Side-chain choices in a minibinder against a RelE family toxin

The surface this binder covers is mostly two neighbouring helices and the turn between them, where hydrophobic side chains lie among charged and polar ones. It belongs to a RelE family toxin from a Bacillota toxin-antitoxin system. All structures and binding effects here are computed predictions, and none is an experimental measurement.

Target sequence: MKYQVIRTDTADALIREIVLYIAENFGNSVALKKLEELEKAILSLGDNPYIGTTPKYNILKRQGYLVLILEKDIVFYKINEEKKIVTIYAVVDYRQDYLSIIQGL

Starting binder, 91 residues: LEQLFKSLNLSPAQKARVDRYYEIFLEKAAPVLVEEAAKAGGDAAEVTFTEADYLLSKLLLADKVKKGAILSDADIERIARKQVRHIIAEQ

Here is the predicted structure of the unmutated complex.
Amino acid sequence: MKYQVIRTDTADALIREIVLYIAENFGNSVALKKLEELEKAILSLGDNPYIGTTPKYNILKRQGYLVLILEKDIVFYKINEEKKIVTIYAVVDYRQDYLSIIQGL
Amino acid sequence: LEQLFKSLNLSPAQKARVDRYYEIFLEKAAPVLVEEAAKAGGDAAEVTFTEADYLLSKLLLADKVKKGAILSDADIERIARKQVRHIIAEQ
């Protein structure tokens, strides 16, 4: 059964920051390909949201977060199984110290 | 791409400023392309902005406006030159 995938304002802002950073430093076509890759990966969670894994930090795990690990990014999300909704809370570059970003959610 | 623009939640005044900056960007981009193509030993007529180039440039300007930037014509020309250099390098 397919899940509805929605994104928080914070997730959209983080995606925007990634895309614009790439556009400014590497070019628009690279940035657009990145956006397409992120959107495709995020939408794939609607087909099977259990392809992710538990986060590295126990505090995030206890809060119910799952992570989808991509080549250069980590997607943080939660599943509402009752409503069949996957909510994307953040997208971060895995080389950053992202704990502070997630704790501010 | 449109979702990222909408997520900025720009006020009407901010939208108007983005529109003015985007007009200046477009005015600067053509002569900047000619200048930069010549520096690279190429021909400006063989380099074009795609729809994605225009949309991402507008999104960049919108993001700067949301963050409180006040951009001069020289600032916008500098932004256009950087984008043009990337476009030329991709070709």

The binder meets the target through its helices 1, 3 and 4. Each design mutates the current lead, initially the starting binder, and is compared with it. Mutations are always in the binder.

E90->T, in helix 4, is predicted to be harmless but brings no gain, so it is not kept. Glutamate rests against target S29, which the shorter threonine hardly reaches. That contact seems to matter little.

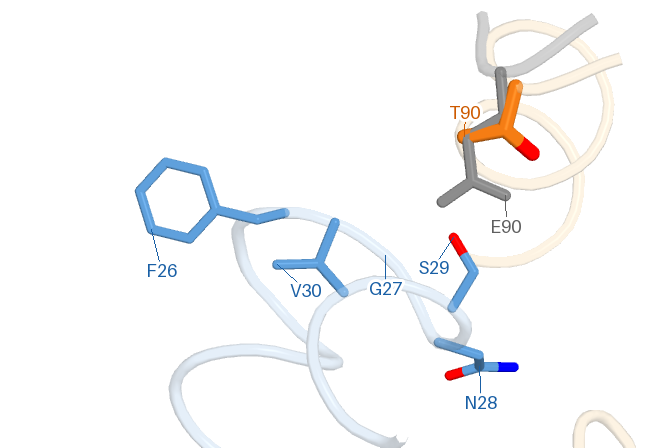
E90->T near target N28, S29 and V30, with the old side chain gray, the new one orange and target residues blue. In every panel, a dashed line is a polar contact in that particular model; the text follows the consensus of the predictions, so the two can differ.

L1->R + L56->S is predicted to be very harmful. Binder L1, in a loop, only grazes target L35 and E39, while L56 in helix 3 packs against target N28 and L32. After the swap the binder has no reliable placement. Losing the hydrophobic side chain at 56 is the likelier cause, though the pair cannot establish that.

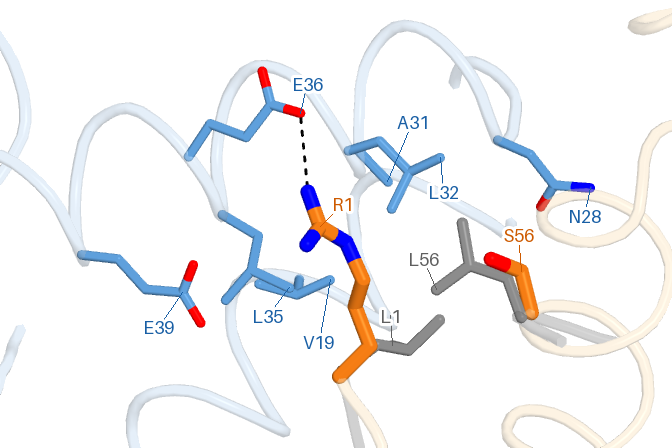
L1->R + L56->S with target V19, N28, L32, L35 and E39.

For L56->H alone, the prediction is also very harmful, again without a credible bound arrangement. Histidine retains bulk but is polar and flat, which suggests that the site by target N28 and L32 needs a greasier, better-fitting occupant.

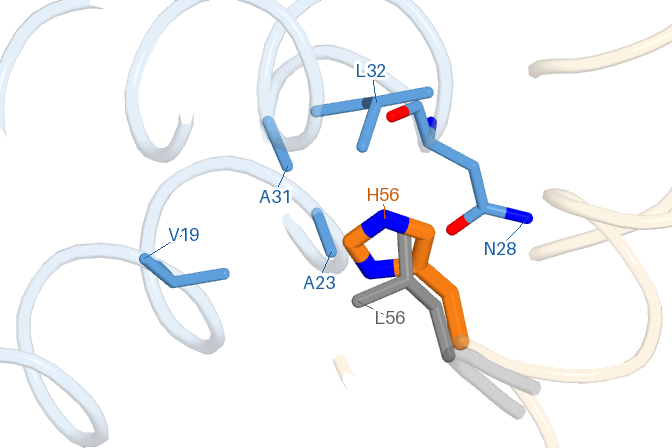
L56->H among target V19, A23, N28, A31 and L32.

G42->L is predicted to be helpful and gives the new current lead. Neither residue at this loop position keeps a contact with the target, so the contacts do not explain the gain.

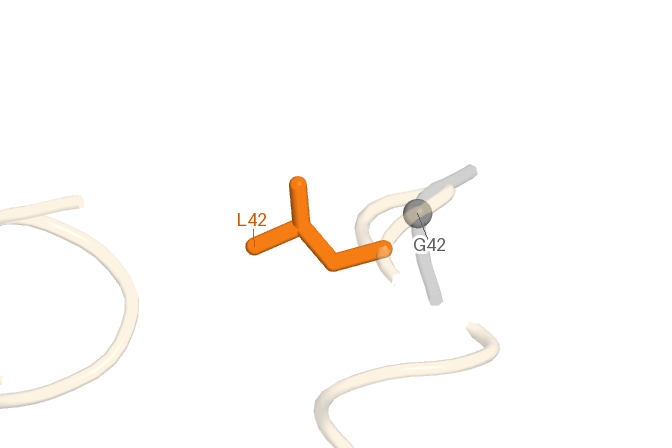
G42->L, with no target residue close enough to draw.

S7->K + L60->R comes out as harmful in the prediction. In helix 1, lysine trades serine's hydrogen bond to target R16 for salt bridges with target D9 and D12. In helix 3, arginine stays on target L20 and bonds to its backbone but gives up leucine's packing on target E24. Binder K82 replaces binder K64 as that glutamate's salt-bridge partner, and binder L4 loses its backbone hydrogen bond to target R16. The added charge pairs apparently fail to cover the losses, though neither mutation can be blamed alone.

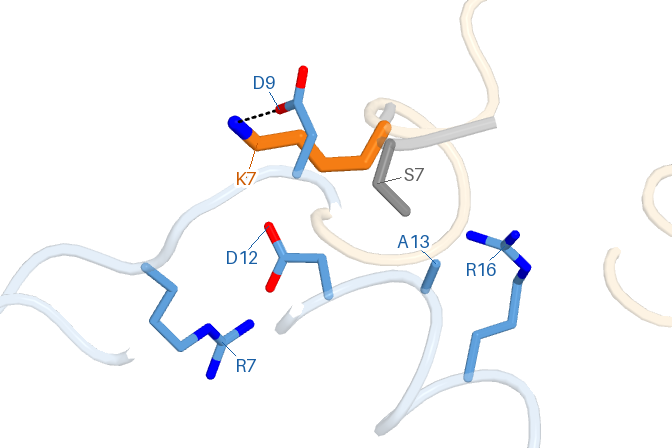
S7->K near target D9, D12 and R16.

D53->E + L60->Y, both in helix 3, is predicted to be helpful, and both join the current lead. Where aspartate simply hydrogen-bonds to target N28, glutamate packs against it and makes a backbone hydrogen bond. Tyrosine covers target L20 and E24 as leucine does. Binder S57 gains a hydrogen bond to target N28, and binder Q3 and L56 gain packing on target R7 and V19 respectively, although binder K64 loses its salt bridge. A closer overall fit may be responsible, with the credit undivided between the two.

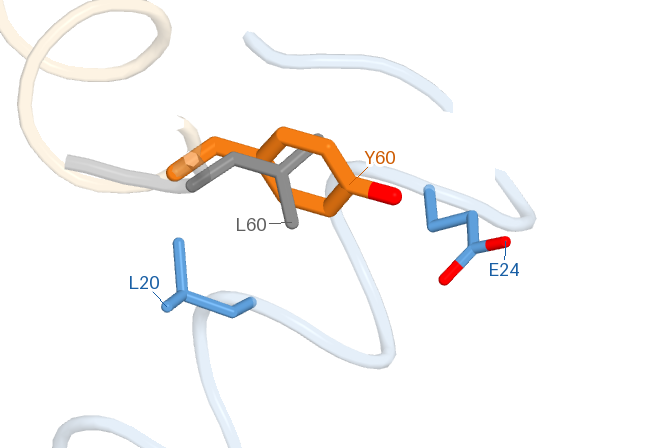
L60->Y beside target L20 and E24.

Q3->H + E53->H is predicted to be harmful. Binder H3, in helix 1, still touches target R7 but lacks glutamine's hydrogen bond to it and its contact with target D12. Binder H53 holds on to target N28 while adding packing on target L32 and a hydrogen bond to target S29. Binder L4 also loses its backbone bond to target R16, so the losses along helix 1 may outweigh those additions.

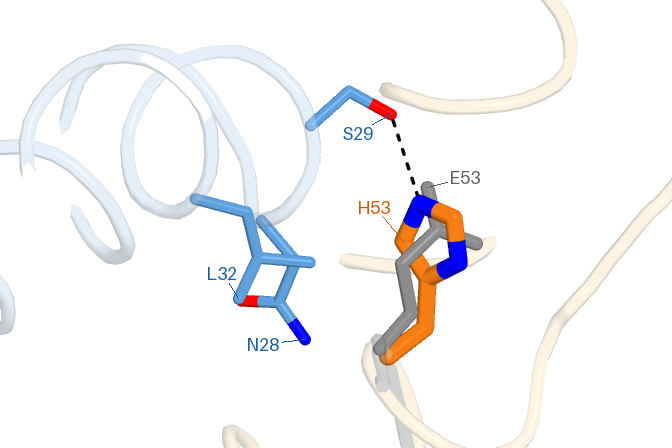
E53->H with target N28, S29 and L32.

L4->V is a harmful mutation in the prediction. This helix 1 leucine spans target D12, I15, R16 and L35, whereas valine reaches only I15 and R16. Binder L1 picks up target L35, but binder Q3 slips off target D12. Hydrophobicity without leucine's reach seems insufficient.

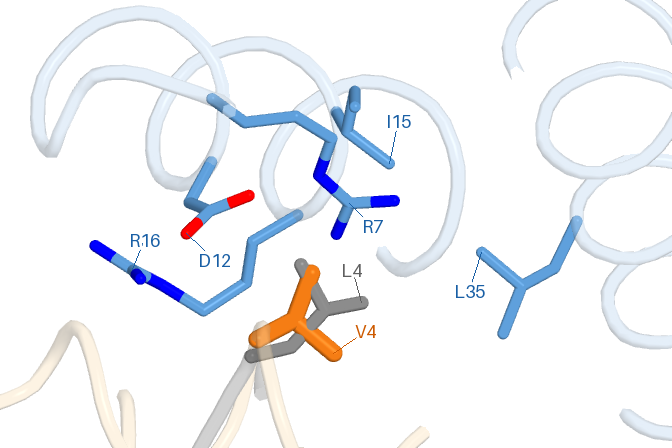
L4->V among target D12, I15, R16 and L35.

S7->E + L59->A is predicted to be harmful. Glutamate gives up serine's hydrogen bond to target R16 and puts a negative charge beside target D12. In helix 3, leucine's packing on target R16 and L20 shrinks to alanine's faint touch on L20. Either change could hurt, and new contacts from binder L56 to target A23 and binder Y60 to target E24 do not compensate.

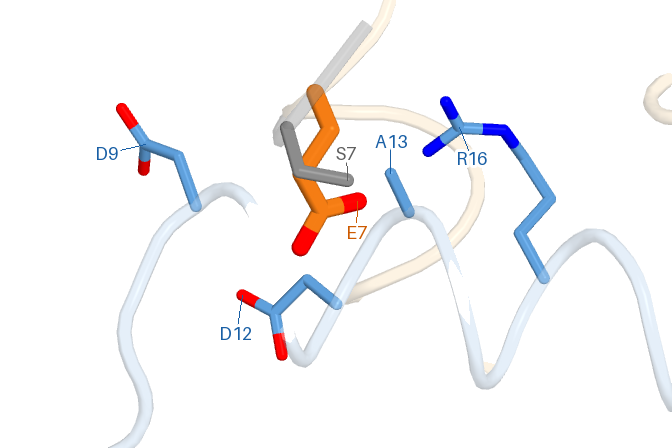
S7->E near target D9, D12 and R16.

With Q83->H, in helix 4, the predicted effect is harmful. Glutamine hydrogen-bonds to the backbone of target A23 and N28, and also bonds to and packs against the N28 side chain. Histidine barely reaches that residue. A flexible amide, both donor and acceptor, probably suits this turn better than a ring.

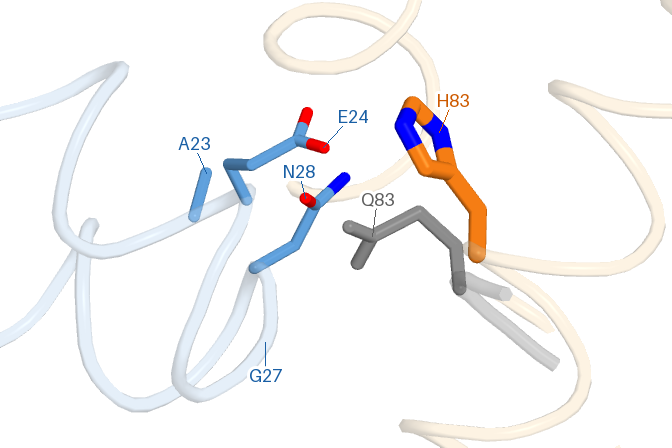
Q83->H by target A23, E24, G27 and N28.

I87->K, also in helix 4, is predicted to be helpful and is carried into the current lead. Neither side chain has a lasting target contact, but neighbouring binder H86 gains packing on target N25. The benefit may therefore be indirect, through how the helix sits.

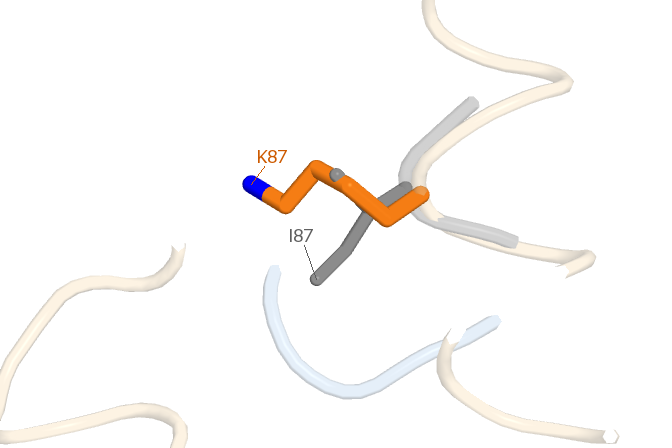
I87->K, with no target residue near enough to show.

L56->Q is predicted to be harmful. Glutamine still lies against target N28 and L32 and exchanges target V19 for A23. Elsewhere, binder L4 loses its backbone bond to target R16, and binder H86 leaves target N25. Burying an amide on a largely hydrophobic patch is a plausible cost.

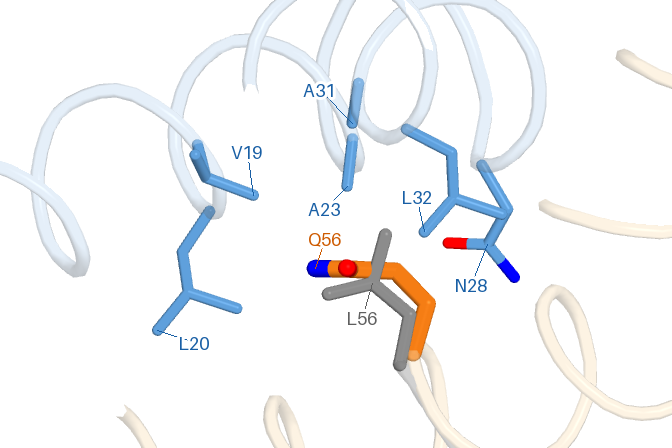
L56->Q among target V19, A23, N28 and L32.

The prediction for L8->F + L56->F is very harmful. Binder F8, in helix 1, touches target R16 as leucine does, and binder F56 adds target L20, A23 and A31 to leucine's contacts. Yet target R16 loses its backbone bond with binder L4, its packing with binder L59 and its salt bridge with binder D63. The two larger rings may wedge the binder away from this arginine.

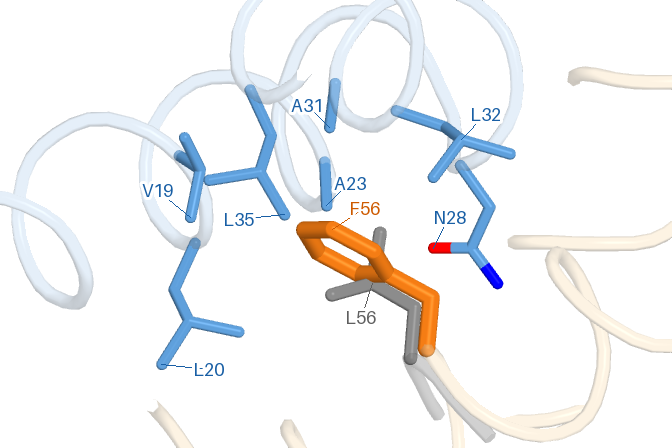
L56->F with target V19, L20, A23, N28, A31 and L32.

S7->E by itself is predicted to be very harmful. Serine sits against target D12 and hydrogen-bonds to target R16, while the glutamate variant has no dependable bound position. Repulsion from target D12 and perhaps D9 is a reasonable inference. The contacts do not explain why the penalty is smaller alongside L59->A in an earlier lead.

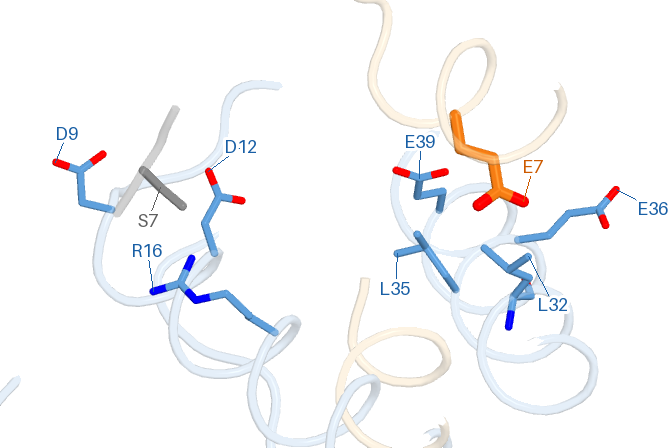
S7->E laid onto the earlier design's pose, near target D9, D12 and R16.

E53->D + L56->F is predicted to be harmful. Aspartate hydrogen-bonds to target N28 but lacks the packing glutamate now makes on target N28, S29 and L32. Phenylalanine adds target A31, yet binder A52 loses target L32, and binder S57 and Q83 each lose a hydrogen bond to target N28. The shorter acid, the bulkier ring or both could be disturbing this cluster.

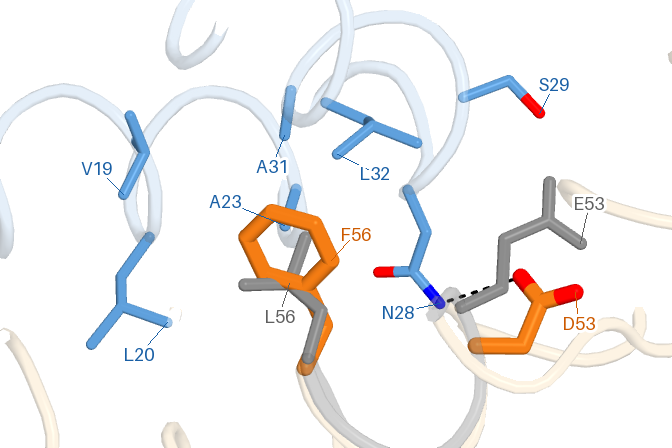
E53->D + L56->F with target V19, N28, S29, A31 and L32.

L1->H is predicted to be harmless, with no advantage, and the current lead stands. Both residues only brush target L35 and E39, as might be expected of a loose chain end.

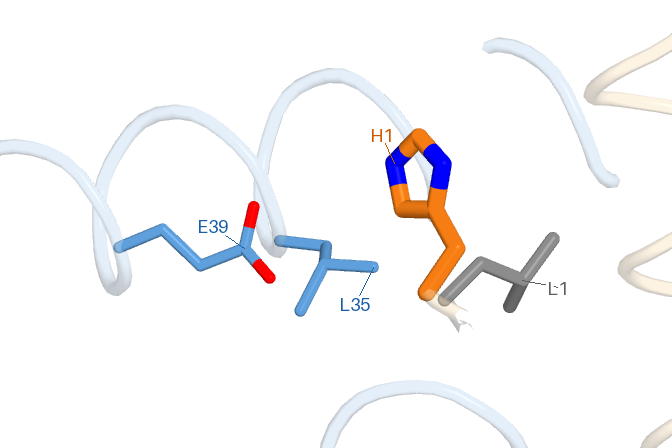
L1->H near target L35 and E39.

For L56->M the predicted effect is neutral, so leucine stays. Methionine keeps target N28 and L32 and exchanges target V19 for A31. Glutamine also gives up V19 but fares worse, which points to hydrophobic character mattering more than that particular contact.

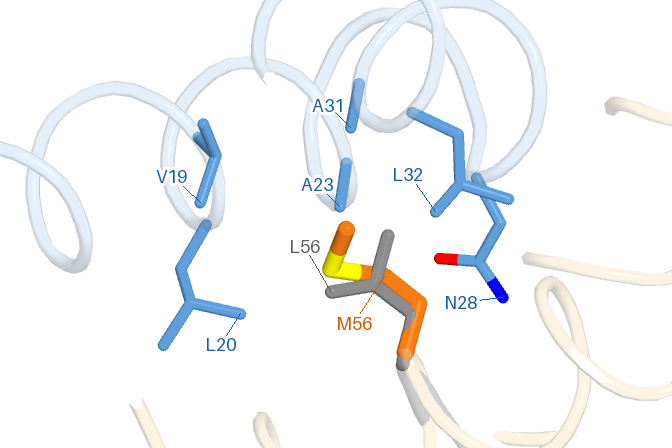
L56->M among target V19, N28, A31 and L32.

The best design overall carries G42->L + D53->E + L60->Y + I87->K. It is predicted to be far better than the start, and its interface is modelled with confidence.

Final sequence: LEQLFKSLNLSPAQKARVDRYYEIFLEKAAPVLVEEAAKAGLDAAEVTFTEAEYLLSKLYLADKVKKGAILSDADIERIARKQVRHKIAEQ

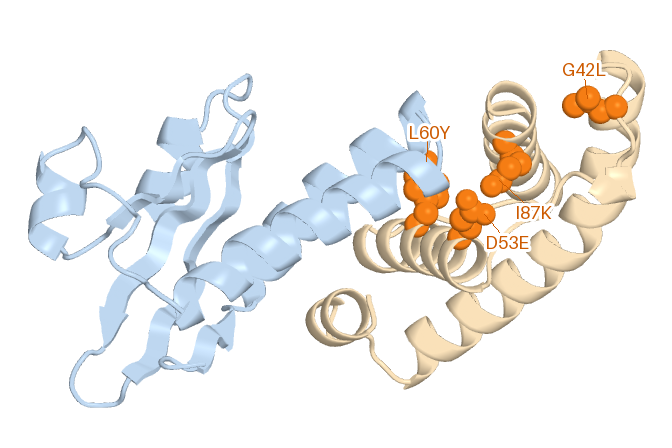
The final complex, with the target pale blue, the binder pale orange and side chains that differ from the start as orange spheres.

The predictions favor a binder that surrounds target R16 and N28 and covers the hydrophobic surface between them. Around target R16, that means leucine's reach at binder position 4 and a small hydrogen-bonding serine at 7, with binder L8, L59 and D63 completing the contacts. Binder position 56 does best with a nonaromatic hydrophobic residue, leucine or methionine. Near target N28, the predictions favor glutamine at binder 83 and glutamate at 53, the latter together with tyrosine at 60 over target L20 and E24. Binder L42 and K87 help without steady target contact, while positions 1 and 90 tolerate histidine and threonine respectively.

The predictions argue against polar residues at binder 56, a shorter side chain at 4, an acid at 7 and histidine at 83. Phenylalanine at 56 is suspect too, though seen only in pairs, and extra local contacts are a poor trade when the bonds around target R16 or N28 come apart.